The target is the DUF5615 domain-containing protein from Vulcanimicrobiota bacterium.

Target sequence, possibly a single domain: MRLLIDENCAQAELLSRLRAAGHDVETVVAAIGSGARDEDVVSYAVAQRRAIVTKDAADFTELLFGRDDHAGLLLIHEGVHEPRMTAADLARAIENLSAIYPSVDAYVVSLNAFVW

Starting nanobody, numbered sequentially along the chain: QVQLVESGGGLVQAGGSLRLSCAASGLTSSYNDMGWFRQAPGKEREFVAAITWDGKTSYADSVKGRFTISRDNSKNTQYLQMNSLKPEDTAVYYCAALEASGGRKIIWEIYWGQGTQVTVSS

Predicted starting complex, target first:
């Protein structure tokens, strides 16, 4: 899967696991820079056909709501009823997702649902 | 309350066939993707097959050419036709519904059935 990992979830262990699994991984920091605006992240991801991986569900969901021109939005939810996902959990969720959906173009997905 | 009810499991000899059914109720959207997963003793639950609400299918490599997923949208029911069964196919088979919220390509929740046992004897 072609991925763009947002600054808020770009832990070294996650990047290593995703690359070892054969995913094409870029980070927002490396591609655009630290503190990139969400609109610029979206524009880059759409142009590069990369699925965005982020903890910032509200802002990215609002920016992409109703659009069908993006390559996927993969959300990480953290809260009282959503236990924190480890880097291993996130990598497994992305692998499970890719087994079900050969393409995530225009999909908005909660990665929390794909940990099994 | 969402309910998924599997049927059609059982014991079959290697090379035989089974047809699993899964009827869904309580879903709030008609735009649900559906699938089958399986879990053998001591192993992790694994993907078997999926079908989108508009009929696109995907299969695990281990079952391609032997298994066929289909659906009847008028009944909110999916089917898994399992041919050329092998002892390695022995597992509890779970149906799943991936309910979309707000539109077709938004997946927040996966609902699981209780599972049906499939046993393939050599």

All structures and effects on binding here were computed, with each outcome a prediction from the modelled interface rather than a measurement.

S30R, in CDR1, likely made the nanobody a tighter binder than the starting design. Neither serine nor arginine made steady contact with the target, so the contacts don't explain the gain. This variant became the running best.

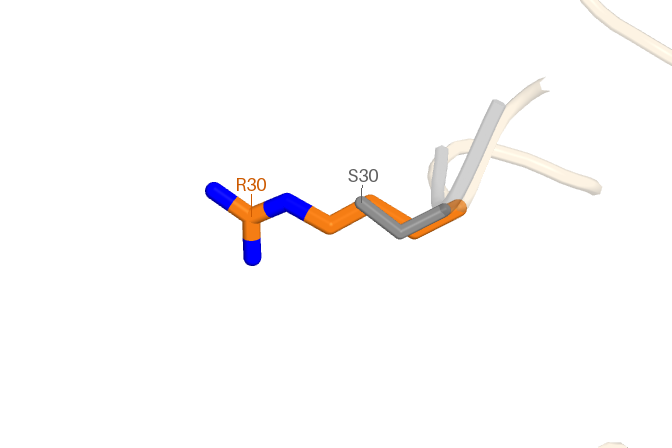
S30R, with the old side chain in gray and the new in orange; target residues, blue in the close-ups, are too distant to appear here. Only one of the repeated predictions is pictured each time, with dashes for its possible hydrogen bonds; the description keeps to bonds found in a majority of the models.

With W53Y, in CDR2, the predicted association with the target improved, and the swap was kept. Neither aromatic side chain touched the target consistently. Elsewhere, though, the binder's Asp33 gained a hydrogen bond to the target's Tyr107, and the binder's Trp108 picked up the target's Val108 and Val109. The smaller ring may have helped indirectly, by letting nearby loops settle.

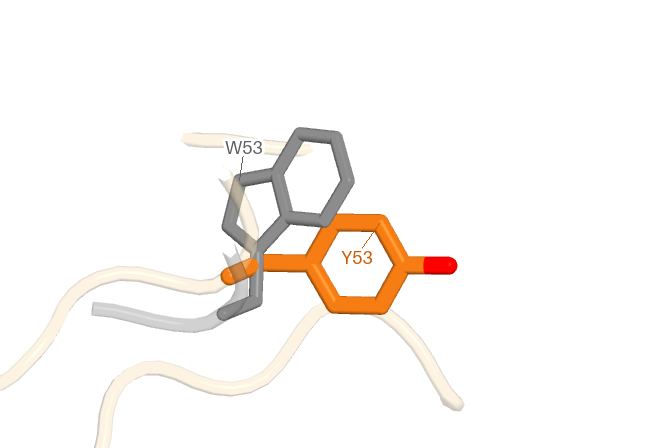
W53Y, with no target residue near enough to draw.

I107W modified CDR3, and predicted affinity fell sharply. The binder's Ile107 had nestled against the target's Tyr107, Val109 and Phe114, while its backbone hydrogen-bonded to the target's Val108 and Ser110, as paired strands do. With tryptophan, the nanobody could not be placed reliably. The indole was probably a poor fit for that hydrophobic spot.

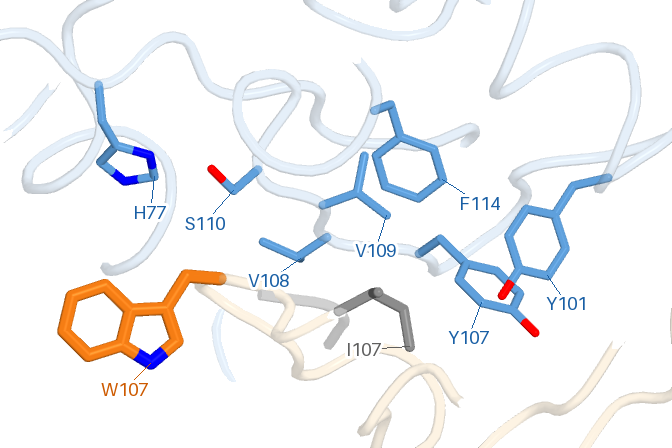
I107W laid onto the earlier design's pose, near the target's Tyr107, Val108, Val109, Ser110 and Phe114.

In the I107Y variant, the modelled bond with the target was much weaker than in the running best. Again no trustworthy binding mode emerged. Tyrosine is smaller than tryptophan, but its rigid ring and polar tip presumably made a poor substitute for isoleucine's compact, branched shape.

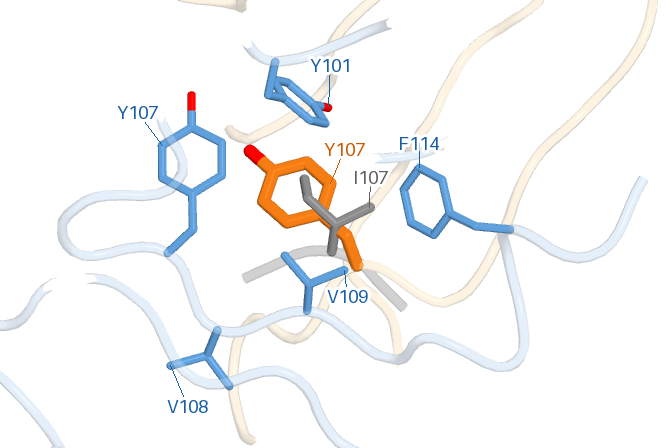
I107Y beside the target's Tyr101, Tyr107, Val108, Val109 and Phe114.

K105Y, also in CDR3, likely made the nanobody a looser binder than the running best. Like lysine, tyrosine lay against the target's Ala106 and Tyr107 and formed a backbone hydrogen bond with its Val108. However, the binder's Ile107 lost touch with the target's Val109. The ring may have nudged the loop, or the positive charge may have been missed.

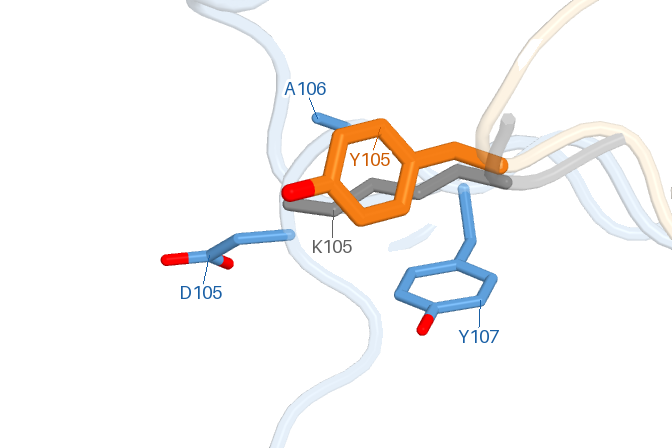
K105Y beside the target's Asp105, Ala106 and Tyr107.

With I107F, the predicted association deteriorated badly. Phenylalanine preserved the backbone bonds to the target's Val108 and Ser110 and the contact with its Tyr107, but lost its Val109 and Phe114. The binder's Trp108 also came away from the target's Val108 and Val109. Since even a purely hydrophobic ring fared poorly, shape seemed to matter here, and backbone pairing alone was apparently not enough.

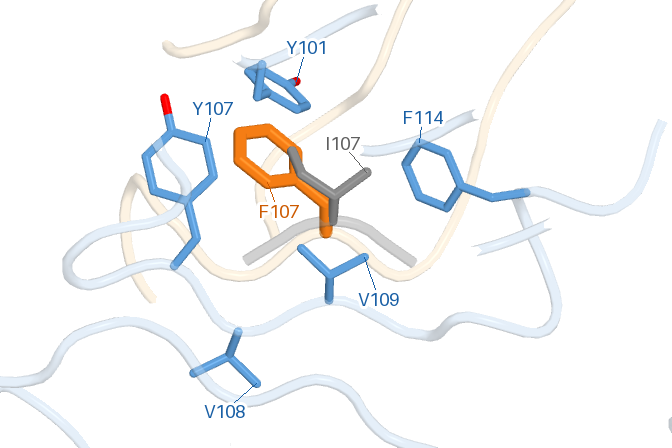
I107F near the target's Tyr101, Tyr107, Val108, Val109 and Phe114.

K105D reversed a charge on the binder, and computed affinity dropped steeply. Aspartate kept only the backbone bond to the target's Val108, giving up lysine's contacts with its Ala106 and Tyr107. The binder's Asp33 also lost its hydrogen bond to the target's Tyr107, while the binder's Ile107 and Trp108 lost the target's Val109 and Leu75, respectively. Aspartate lacks lysine's long hydrocarbon stem and may have been repelled by the target's nearby Asp105, which could explain why it did worse than tyrosine.

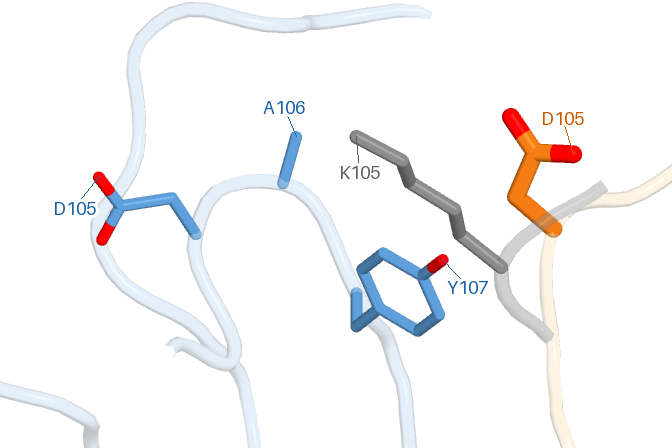
K105D next to the target's Asp105, Ala106 and Tyr107.

In the L98W variant, the predicted bond was far weaker than in the running best. The binder's Leu98, in CDR3, had touched the target's Ile100, Tyr101 and Phe114. Tryptophan hydrogen-bonded to that Tyr101 but lost Phe114. New contacts appeared, including the binder's Glu44 and Arg45 with the target's Arg92 and Trp116, while the binder's Asp33 and Ser58 lost some of theirs. The large ring seemed to have shifted the whole fit, and the additions did not compensate.

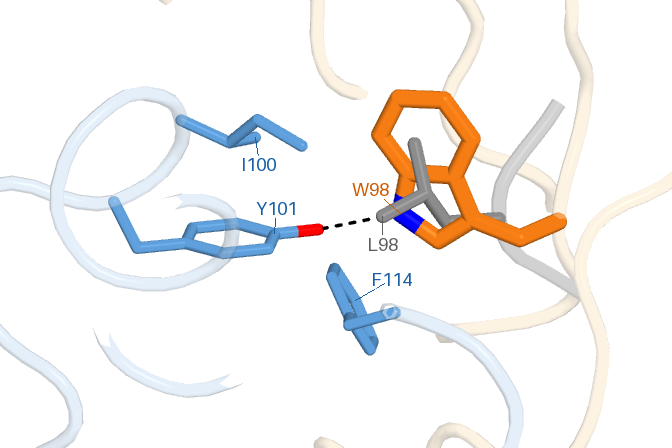
L98W among the target's Ile100, Tyr101 and Phe114.

L98I likely made the nanobody a much looser binder than the running best. Isoleucine kept the target's Ile100 and Tyr101 but, like tryptophan, missed its Phe114. The binder's Ile107 gained the target's Tyr101, yet the bond from the binder's Asp33 to the target's Tyr107 disappeared, as did some CDR3 contact with the target's Val108. Isoleucine matches leucine in size but branches closer to the backbone, so exact shape was probably decisive.

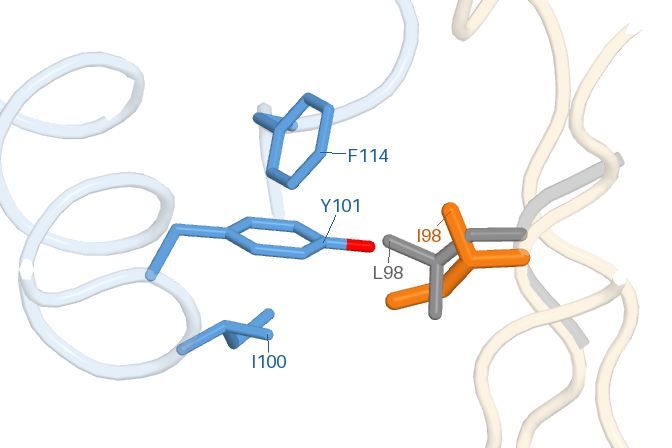
L98I among the target's Ile100, Tyr101 and Phe114.

With T52A, in CDR2, the modelled association worsened. Threonine had only grazed the target's Tyr101 and Tyr107, and alanine made no lasting contact. The binder's Trp108 also lost the target's Val108 and Val109. Threonine may have supported the edge of the interface more than its light touch suggested.

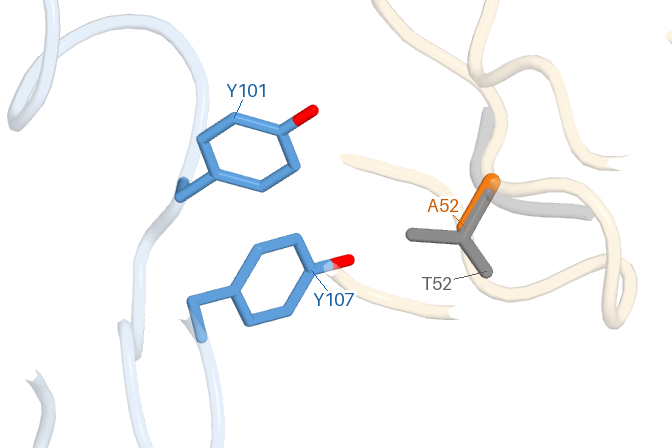
T52A near the target's Tyr101 and Tyr107.

A100G removed a methyl group from CDR3, and predicted affinity rose markedly. Neither alanine nor glycine had steady contact with the target. The binder's Lys105, however, gained a hydrogen bond to the backbone of the target's Asp105, while the binder's Ile106 left the target's Val108. Glycine allows backbone angles that alanine resists, so it may have let the loop adopt a better shape. This swap joined S30R and W53Y in the running best.

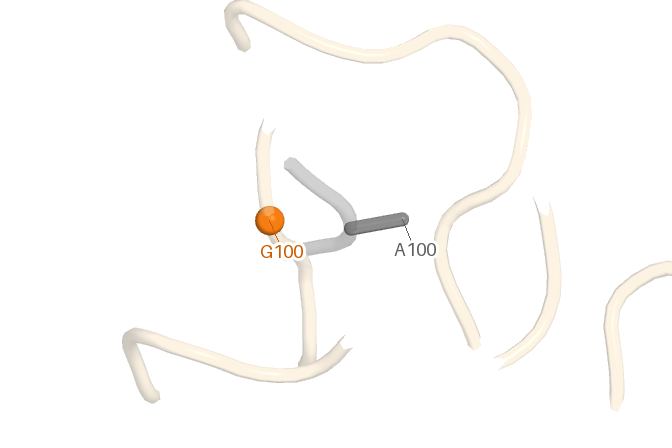
A100G, with no target residue within drawing range.

In the W108D variant, the computed bond was about as strong as in the running best. Tryptophan, in CDR3, had covered the target's Leu75, His77, Val108, Val109 and Ser110. Aspartate traded all that for a hydrogen bond to Ser110, and the binder's Lys105 lost its bond to the target's Asp105. The new polar contact may have offset the losses, or the ring may have contributed less than its footprint implied. The swap was not carried forward.

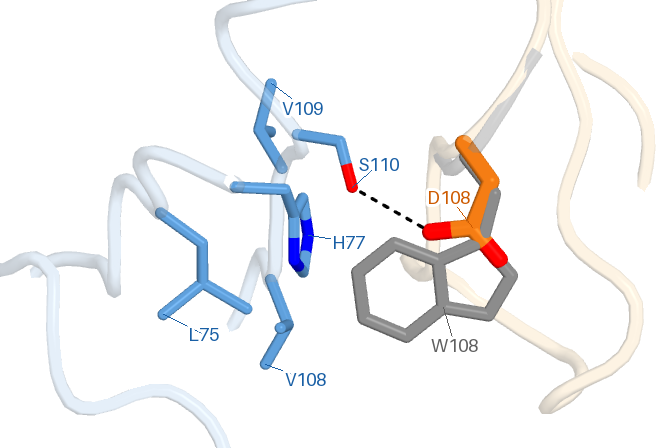
W108D beside the target's Leu75, His77, Val108, Val109 and Ser110.

I110Y, in CDR3, likely made the nanobody a far looser binder than the running best. Isoleucine had rested against the target's Ala113, Phe114 and Trp116, whereas the tyrosine variant had no dependable placement on the target. A longer, hydroxyl-tipped ring probably did not suit that hydrophobic patch.

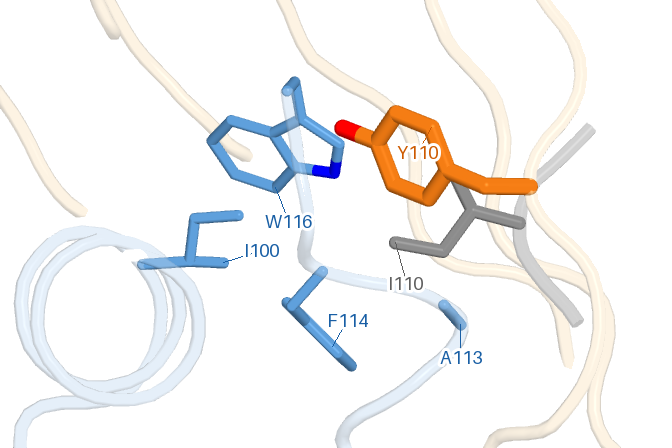
I110Y near the target's Ile100, Ala113, Phe114 and Trp116.

With D33S, in CDR1, the predicted association declined severely. Aspartate had hydrogen-bonded to the target's Tyr101 and Tyr107, and serine held on to Tyr101 alone. The binder's Thr52 and Ile107 gained contact with that tyrosine, while the binder's Ser58 lost the target's Pro102. A small hydroxyl apparently could not replace a carboxylate bridging the tyrosines.

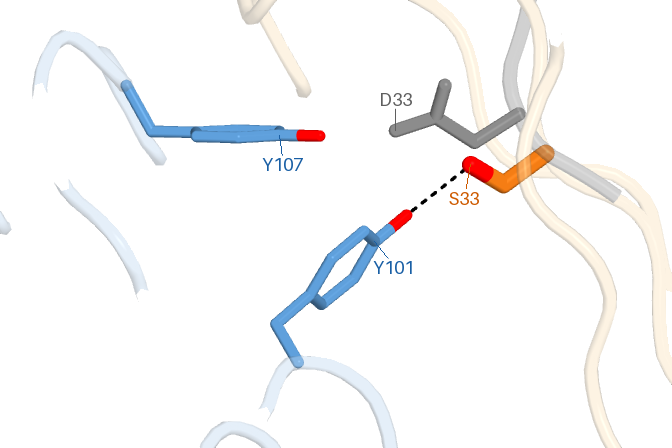
D33S with the target's Tyr101 and Tyr107.

D33E lengthened the binder's acidic side chain, and modelled affinity fell. Glutamate hydrogen-bonded to both the target's Tyr101 and Tyr107 and even added side-chain packing against the latter, so the contacts don't account for the loss. Keeping the carboxylate may explain why it suffered less than serine, with the extra length perhaps costing some strain.

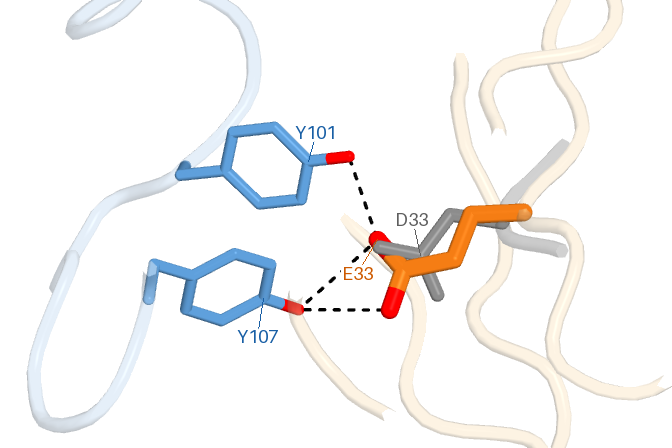
D33E with the target's Tyr101 and Tyr107.

In the I107D variant, the expected bond was much weaker than in the running best, and no convincing arrangement of the complex emerged. Aspartate would put a charge where isoleucine had met the target's Tyr107, Val109 and Phe114. Together with the aromatic swaps, this suggested that the site needed a side chain both compact and hydrophobic.

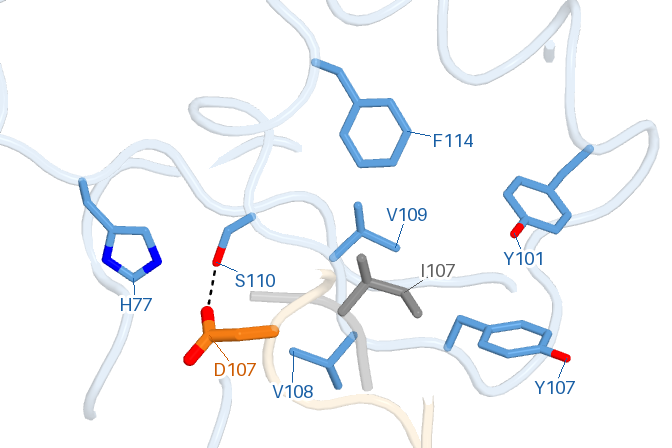
I107D near the target's Tyr107, Val108, Val109, Ser110 and Phe114.

The best design overall carried S30R, W53Y and A100G. It had a confidently modelled interface and was predicted to bind far better than the start.

Final sequence: QVQLVESGGGLVQAGGSLRLSCAASGLTSRYNDMGWFRQAPGKEREFVAAITYDGKTSYADSVKGRFTISRDNSKNTQYLQMNSLKPEDTAVYYCAALEGSGGRKIIWEIYWGQGTQVTVSS

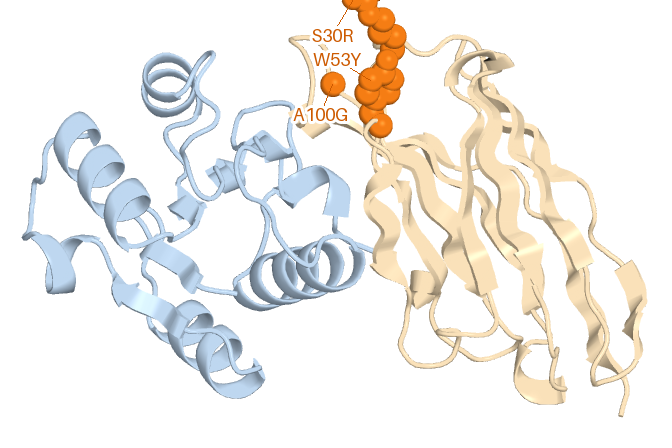
The final complex, with the target in pale blue, the binder in pale orange and the side chains that differ from the start as orange spheres.

For this target, the predictions favored a CDR3 that paired its backbone with the target's Val108 and Ser110 and set well-fitted aliphatic side chains around the target's Phe114. On the binder, that meant leucine at 98 and isoleucine at 107 and 110. They also favored aspartate at binder position 33 to bridge the target's Tyr101 and Tyr107, threonine nearby at 52, and lysine at 105 beside the target's Asp105. Binder position 108 tolerated either tryptophan or aspartate. The binder's Phe37, Phe47, Ser58 and Trp112 completed the interface around the target's Ala99, Ile100, Pro102 and Trp116, but were never varied.

The swaps to avoid, by these predictions, were aromatics at binder positions 98, 105, 107 and 110, aspartate at 105 or 107, and even conservative changes at 33 and 98. The predicted gains all came from binder positions without steady target contact, namely Arg30, Tyr53 and especially Gly100, which favored keeping the core contacts and adjusting the loops around them.